Our target was bL25, a protein of the large ribosomal subunit, from an unclassified Candidatus Hydrogenedentes bacterium. The site lay across several of its strands and their neighbouring loops, with small nonpolar side chains bordered by charged ones.

Target sequence: MQLVTLNAEVRETGRKTFTSRTRAADRIPAVVYGNAADAVAVAVDRKIIEKLLHTEGGIHAVVQLEFDNAPEYNSPALIKATQRDPIRDALLHVDFLRIRLDQRIQTEVAVVLTGRAKGVVEGGIIDHQIREVDIECLALDAPQHLEVDISHLGMGESVHVSDLKVAEGVTILTDANLAIASVHAPRVLKTAEEEAAEAAEAAEAEAAAEAEKEEDNE

The starting minibinder, 66 residues long: SREEERRLEREIEEVEREIQRLLEELMSFEEYSDEWYRTEDELYDAAIELVDLMNRLRRVRERLAQ

Predicted complex (target, then binder):
Amino acid sequence: MQLVTLNAEVRETGRKTFTSRTRAADRIPAVVYGNAADAVAVAVDRKIIEKLLHTEGGIHAVVQLEFDNAPEYNSPALIKATQRDPIRDALLHVDFLRIRLDQRIQTEVAVVLTGRAKGVVEGGIIDHQIREVDIECLALDAPQHLEVDISHLGMGESVHVSDLKVAEGVTILTDANLAIASVHAPRVLKTAEEEAAEAAEAAEAEAAAEAEKEEDNE
Amino acid sequence: SREEERRLEREIEEVEREIQRLLEELMSFEEYSDEWYRTEDELYDAAIELVDLMNRLRRVRERLAQ
Repeated sequence: MQLVTLNAEVRETGRKTFTSRTRAADRIPAVVYGNAADAVAVAVDRKIIEKLLHTEGGIHAVVQLEFDNAPEYNSPALIKATQRDPIRDALLHVDFLRIRLDQRIQTEVAVVLTGRAKGVVEGGIIDHQIREVDIECLALDAPQHLEVDISHLGMGESVHVSDLKVAEGVTILTDANLAIASVHAPRVLKTAEEEAAEAAEAAEAEAAAEAEKEEDNE
Repeated sequence: SREEERRLEREIEEVEREIQRLLEELMSFEEYSDEWYRTEDELYDAAIELVDLMNRLRRVRERLAQ
């Protein structure tokens, strides 16, 4: 795994970008914190961070922060949070979380469906209920996404979080019983009476399950 | 003291709200205009205030954990 080096400058009160030569550098404000050390306010190059987010594992990318004016702050870190201008699609602010490379982290990863479900070939509709799951792993072991093959799903079948396959060292935190995706019959193939009857039966089953849950909690 | 911890937590929340307001302001100005740069300077100053508060809170919490 390759660490991308990111140069950063520690910011001091009263420094003005409006009148500084650094105005020509397309920089953004960022905060670096964690690992039981003092937080610092910094400036980072926007274009380098944007490239990193698109090409080096997205939000799971680990960077080596290096500070020319404060080398004691040099540390591996990951991108914890970003703020974007939704119209310009421009990065405005970044939070970095300092990490130790031997430390387990918690993060969200996208779930991507692969293949085409048998039920969909037969006229069903795929419902992708969970698009991200929470995982725990070492920072350098975090995958960009998890794939699940749905080719075997027929009408009325579902794939669950427990069906996800992960590499050794990756633990899924999201409830294993939750459905990731399911195949349903198209609504247009049923009369309104039939659909209402099915909804009524589903509502009754849910109500019975909720009543059972309430009794157990008392 | 736990009172100082709660006070710093409130101040951090206030600065975080100010940062969000400044980000919204930054989005409203034309990029690289005088107003945009002024707002960016304010954002840097708010980030400096935020980290000062965070560092003070960490030290308070370390004392309470002893």

Every structure and outcome here was predicted by computer, and none was tested at the bench.

## Step 1: E31M

E31M was predicted to outperform the starting design. In the binder's loop, glutamate had rested against target R88; methionine kept that contact and reached target A90. An uncharged, flexible chain probably suited the alanine and the arginine's hydrocarbon stem. The change was carried forward.

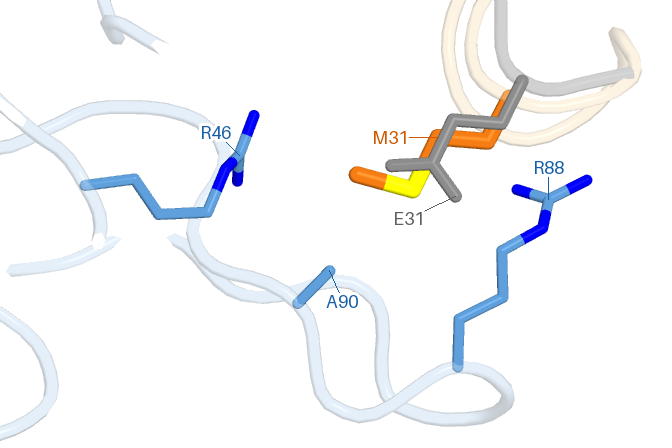
E31M beside target R46, R88 and A90, with the old side chain gray, the new one orange and target residues blue. The close-ups each come from a single predicted structure, whose polar contacts are dashed; a bond that most other predictions lack is treated as absent in the text.

## Step 2: L43H

When L43H was applied, modelled binding weakened, and the change was dropped. Histidine, on the binder's second helix, kept leucine's contact with target P29 and added H93, while binder Y44 gained target F18. Despite the extra contacts, a polar ring may have fitted poorly against proline.

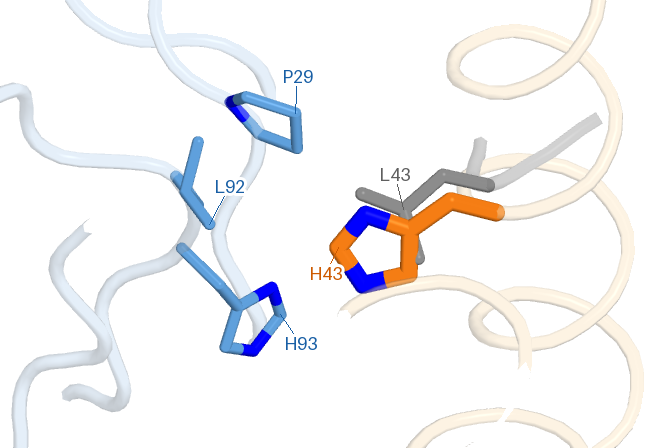
L43H with target P29, L92 and H93.

## Step 3: Y44E and D45Y

The binder with Y44E and D45Y was predicted to fall far short of the best design so far. Its Y44 had lain against target R11, I28, P29 and A43, whereas its D45 had no steady partner. The variant could not be placed reliably. Losing the broad aromatic surface was the likelier cause, though neither change was tested alone.

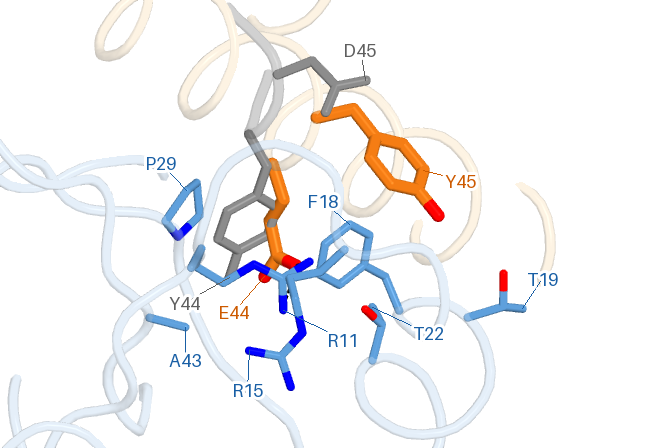
Y44E and D45Y near target R11, F18, P29 and A43.

## Step 4: D41N and Y44A

With D41N and Y44A, the binder was expected to bind far less tightly. Binder D41 had only brushed target R11 and K16, while alanine removed the ring that had covered target I28 and P29. No dependable pose emerged, again suggesting that the tyrosine mattered, without isolating it.

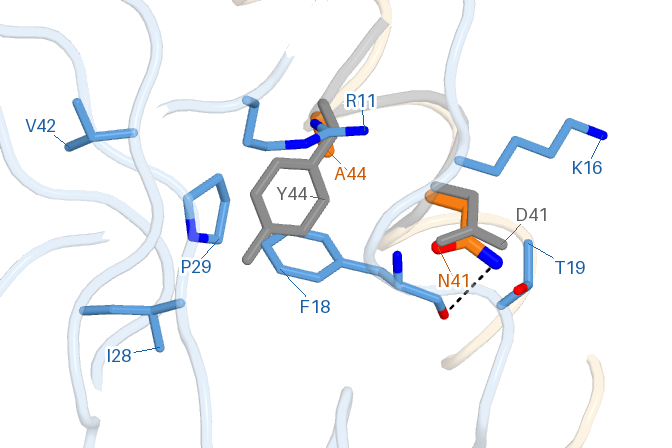
D41N and Y44A near target R11, K16, I28 and P29.

## Step 5: W36D and Y37T

Computationally, the binder carrying W36D and Y37T bound much less favorably than the best design so far. Early in its second helix, W36 had just grazed target R46, and Y37 had no consistent contact. The variant's placement was uncertain, and those sparse contacts did not explain so large a loss.

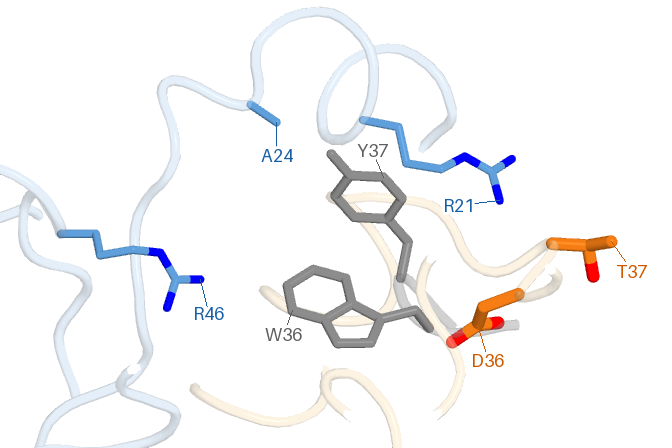
W36D and Y37T, laid onto the earlier design's pose, with target R21, A24 and R46.

## Step 6: N55K

N55K left the best design so far as much the better predicted binder. Asparagine, late in the second helix, had nestled against target D38 and A39 and hydrogen-bonded to the A39 backbone. With lysine, no convincing complex formed. A positive charge might look attractive beside aspartate, but the short amide probably offered a geometry that the longer lysine could not reproduce.

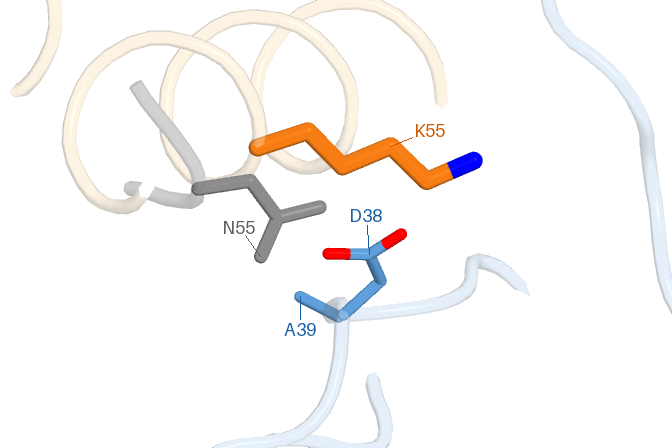
N55K beside target D38 and A39.

## Step 7: E30D and R59P

When E30D and R59P were applied, predicted binding stayed about the same, and neither was kept. Either acid at binder loop position 30 only skimmed target R88. Proline removed binder R59's salt bridge to target D38, suggesting that this bridge was dispensable. Proline also tends to disrupt helices, but perhaps cost little so near the chain's end.

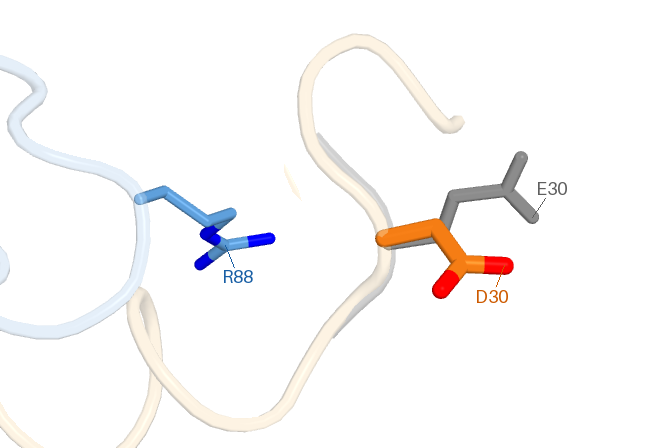
E30D beside target R88.

## Step 8: I48L and R58H

The binder with I48L and R58H underperformed the best design so far in the prediction. Leucine kept isoleucine's contact with target R11 but traded E12 for A41. Histidine lost arginine's contact with target A37 and its salt bridge to D38, scarcely reaching A36. Gains elsewhere, including a salt bridge from binder D45 to target R11, did not compensate. Either change could have been responsible.

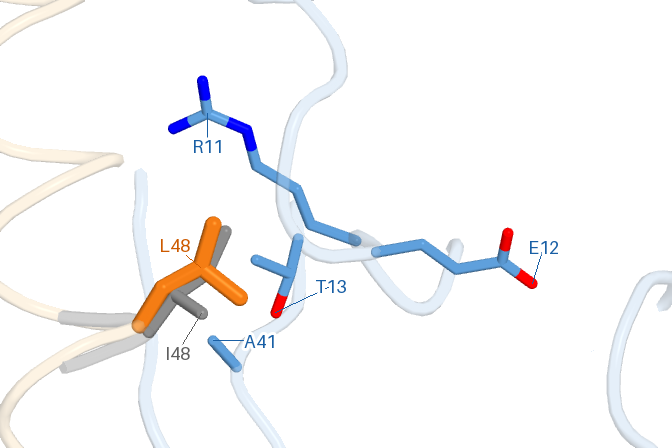
I48L among target R11, E12, T13 and A41.

## Step 9: L23F

With L23F, the binder was expected to bind less tightly. On the first helix, phenylalanine retained leucine's contacts with target Q83 and L92 and added H93, but binder L43 lost touch with target P29. The bulkier ring may have eased the neighbouring helix off the surface.

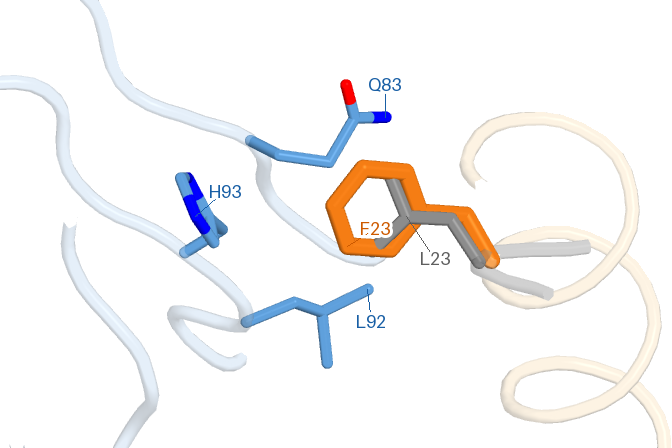
L23F with target Q83, L92 and H93.

## Step 10: L43A and D45L

Computationally, the binder carrying L43A and D45L bound far worse than the best design so far. Its L43 had leaned on target P29, its D45 had no regular partner, and the variant had no trustworthy pose. Together with L43H, this hinted that position 43 needed nonpolar bulk, although D45L could also have contributed.

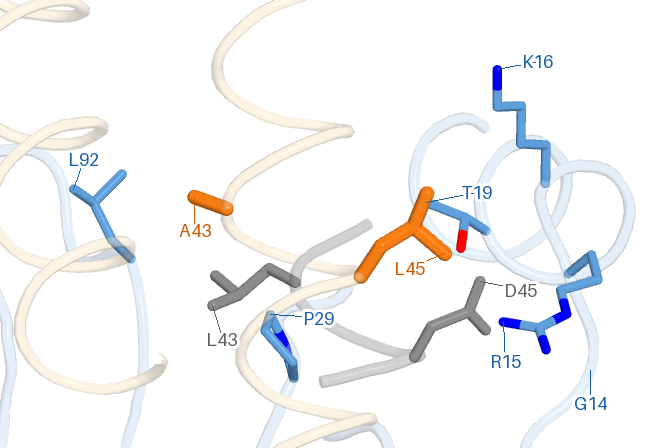
L43A and D45L near target R15, K16, P29 and L92.

## Step 11: R58Q

R58Q was predicted to match the best design so far, and was not adopted. Glutamine gave up the salt bridge to target D38 and touched A36 and A37 only lightly. Like the bridge from binder R59, this one seemed expendable, perhaps because exposed charges are already well satisfied by water.

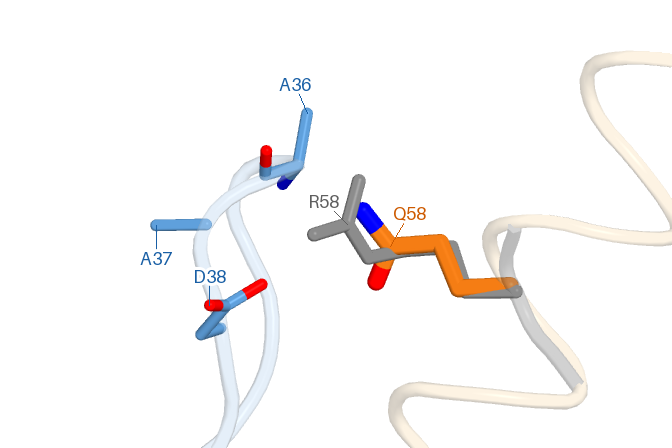
R58Q beside target A36, A37 and D38.

## Step 12: Y37I and D41N

When Y37I and D41N were applied, computed binding was essentially unchanged, so both were set aside. Isoleucine met target T19 and R21, where tyrosine had no steady contact. Asparagine exchanged glancing contacts with target R11 and K16 for a hydrogen bond to T19. Meanwhile, binder Y32 lost its hydrogen bond to target D26, so gains and losses may have cancelled.

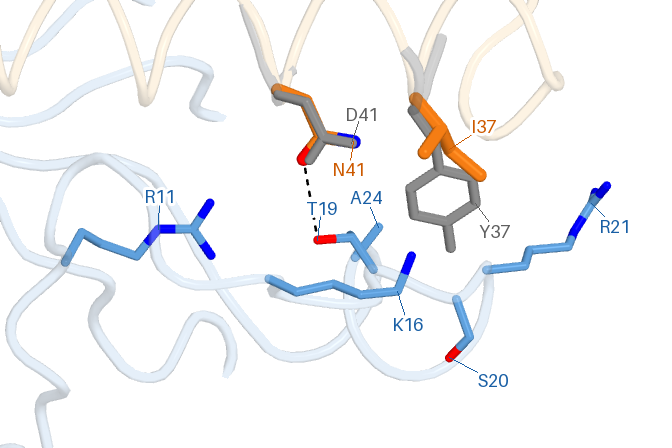
Y37I and D41N near target R11, K16, T19 and R21.

## Step 13: Y32E

The binder with Y32E was predicted to trail the best design so far. This loop tyrosine had both pressed against target D26 and hydrogen-bonded to it; glutamate made no lasting contact. Replacing a hydrogen-bond donor with a negative charge beside aspartate plausibly turned attraction into repulsion.

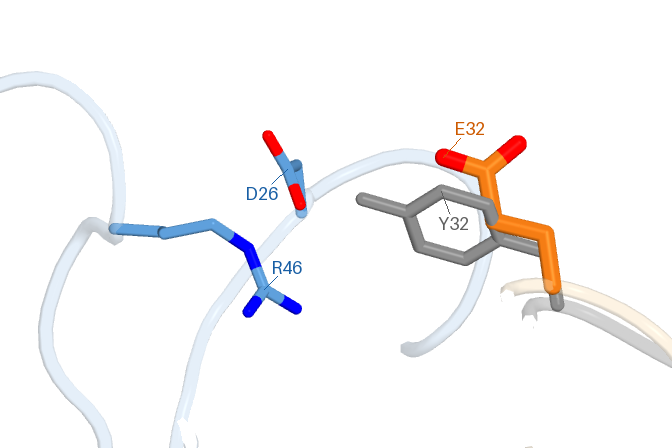
Y32E with target D26 and R46.

## Step 14: Q20E and A47L

With Q20E and A47L, the binder was expected to bind more tightly, and both joined E31M in the best design so far. Binder position 20 had no steady target contact before or after. In the middle of the second helix, alanine had hardly reached target V31 and A41, whereas leucine settled against P29, V31 and H93. Filling that largely nonpolar space was the likely benefit, though the two changes were never separated.

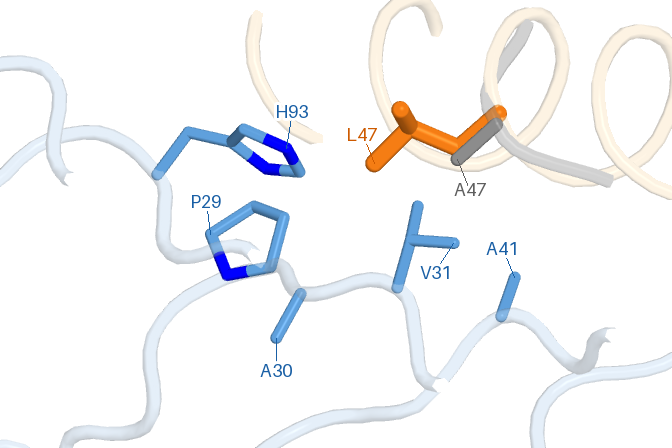
A47L among target P29, V31, A41 and H93.

## Step 15: L26Y and R58H

Computationally, the binder carrying L26Y and R58H bound far less favorably than the best design so far. On its first helix, L26 had made a backbone hydrogen bond to target R88; tyrosine lay against target L92 instead. Histidine lost arginine's hold on target A37 and D38. Since glutamine had shed that salt bridge harmlessly, the trouble more likely came from the tyrosine, histidine itself, or both.

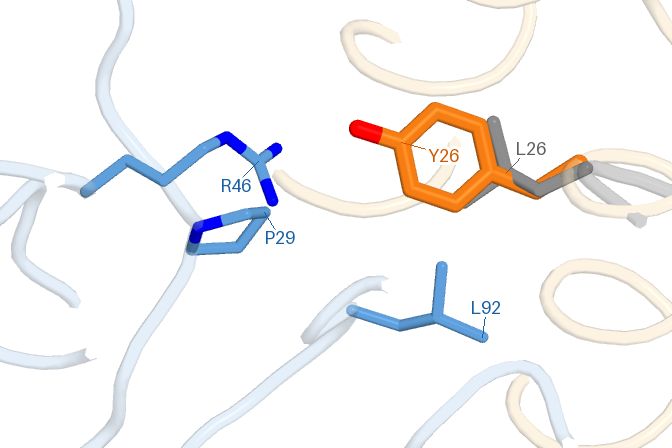
L26Y with target P29, R46 and L92.

## Step 16: E3R and L23V

E3R and L23V left the best design so far as the better predicted binder. Binder position 3 had no steady partner either way. Valine kept leucine's contact with target Q83 but lost L92, although binder M27 and M54 gained target P86 and A39, respectively. Valine was perhaps too short where phenylalanine had been too large, but an effect of E3R could not be excluded.

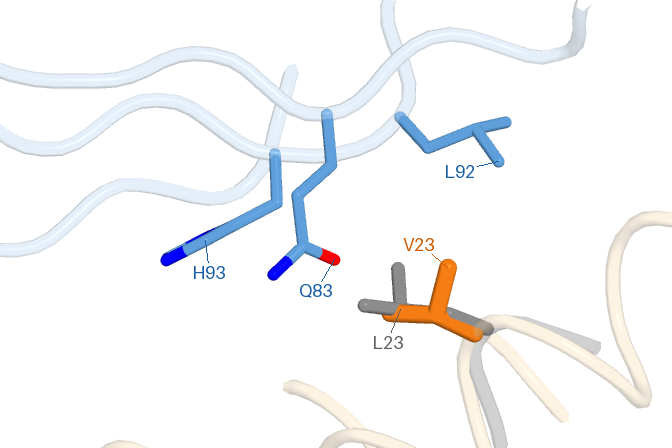
L23V with target Q83, L92 and H93.

## The design and its lessons

The best design overall came from step 14 and carried Q20E, E31M and A47L. It was predicted to bind far better than the starting design, through a confidently modelled interface.

Final sequence: SREEERRLEREIEEVEREIERLLEELMSFEMYSDEWYRTEDELYDALIELVDLMNRLRRVRERLAQ

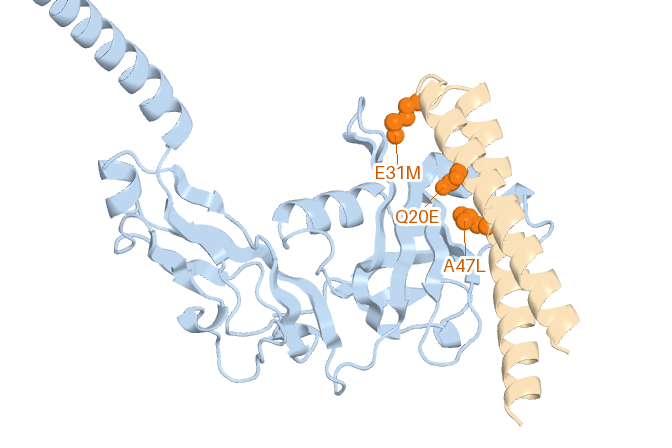
The final complex, with the target pale blue, the binder pale orange, and the side chains from Q20E, E31M and A47L as orange spheres.

So what did this target want? The predictions favored a nonpolar face on the binder's second helix, with leucines at 43 and 47 and tyrosine at 44 gathered around target P29, and binder I48, V51 and M54 continuing the stripe. They also favored a leucine-sized side chain at binder position 23, against target L92, and methionine at loop position 31, beside target A90.

Around that core, they favored hydrogen bonds: binder N55 to the target's A39 backbone, binder Y32 to target D26, and possibly the binder's backbone to target R88. Either salt bridge to target D38 could be spared on its own.

They argued against lysine at binder position 55, an acid at 32, histidine at 43 and a bulkier ring at 23. From paired changes only, they also cautioned against shrinking binder L23 or L43, introducing L26Y or R58H, and stripping the aromatic rings from position 44 or from 36 and 37 together.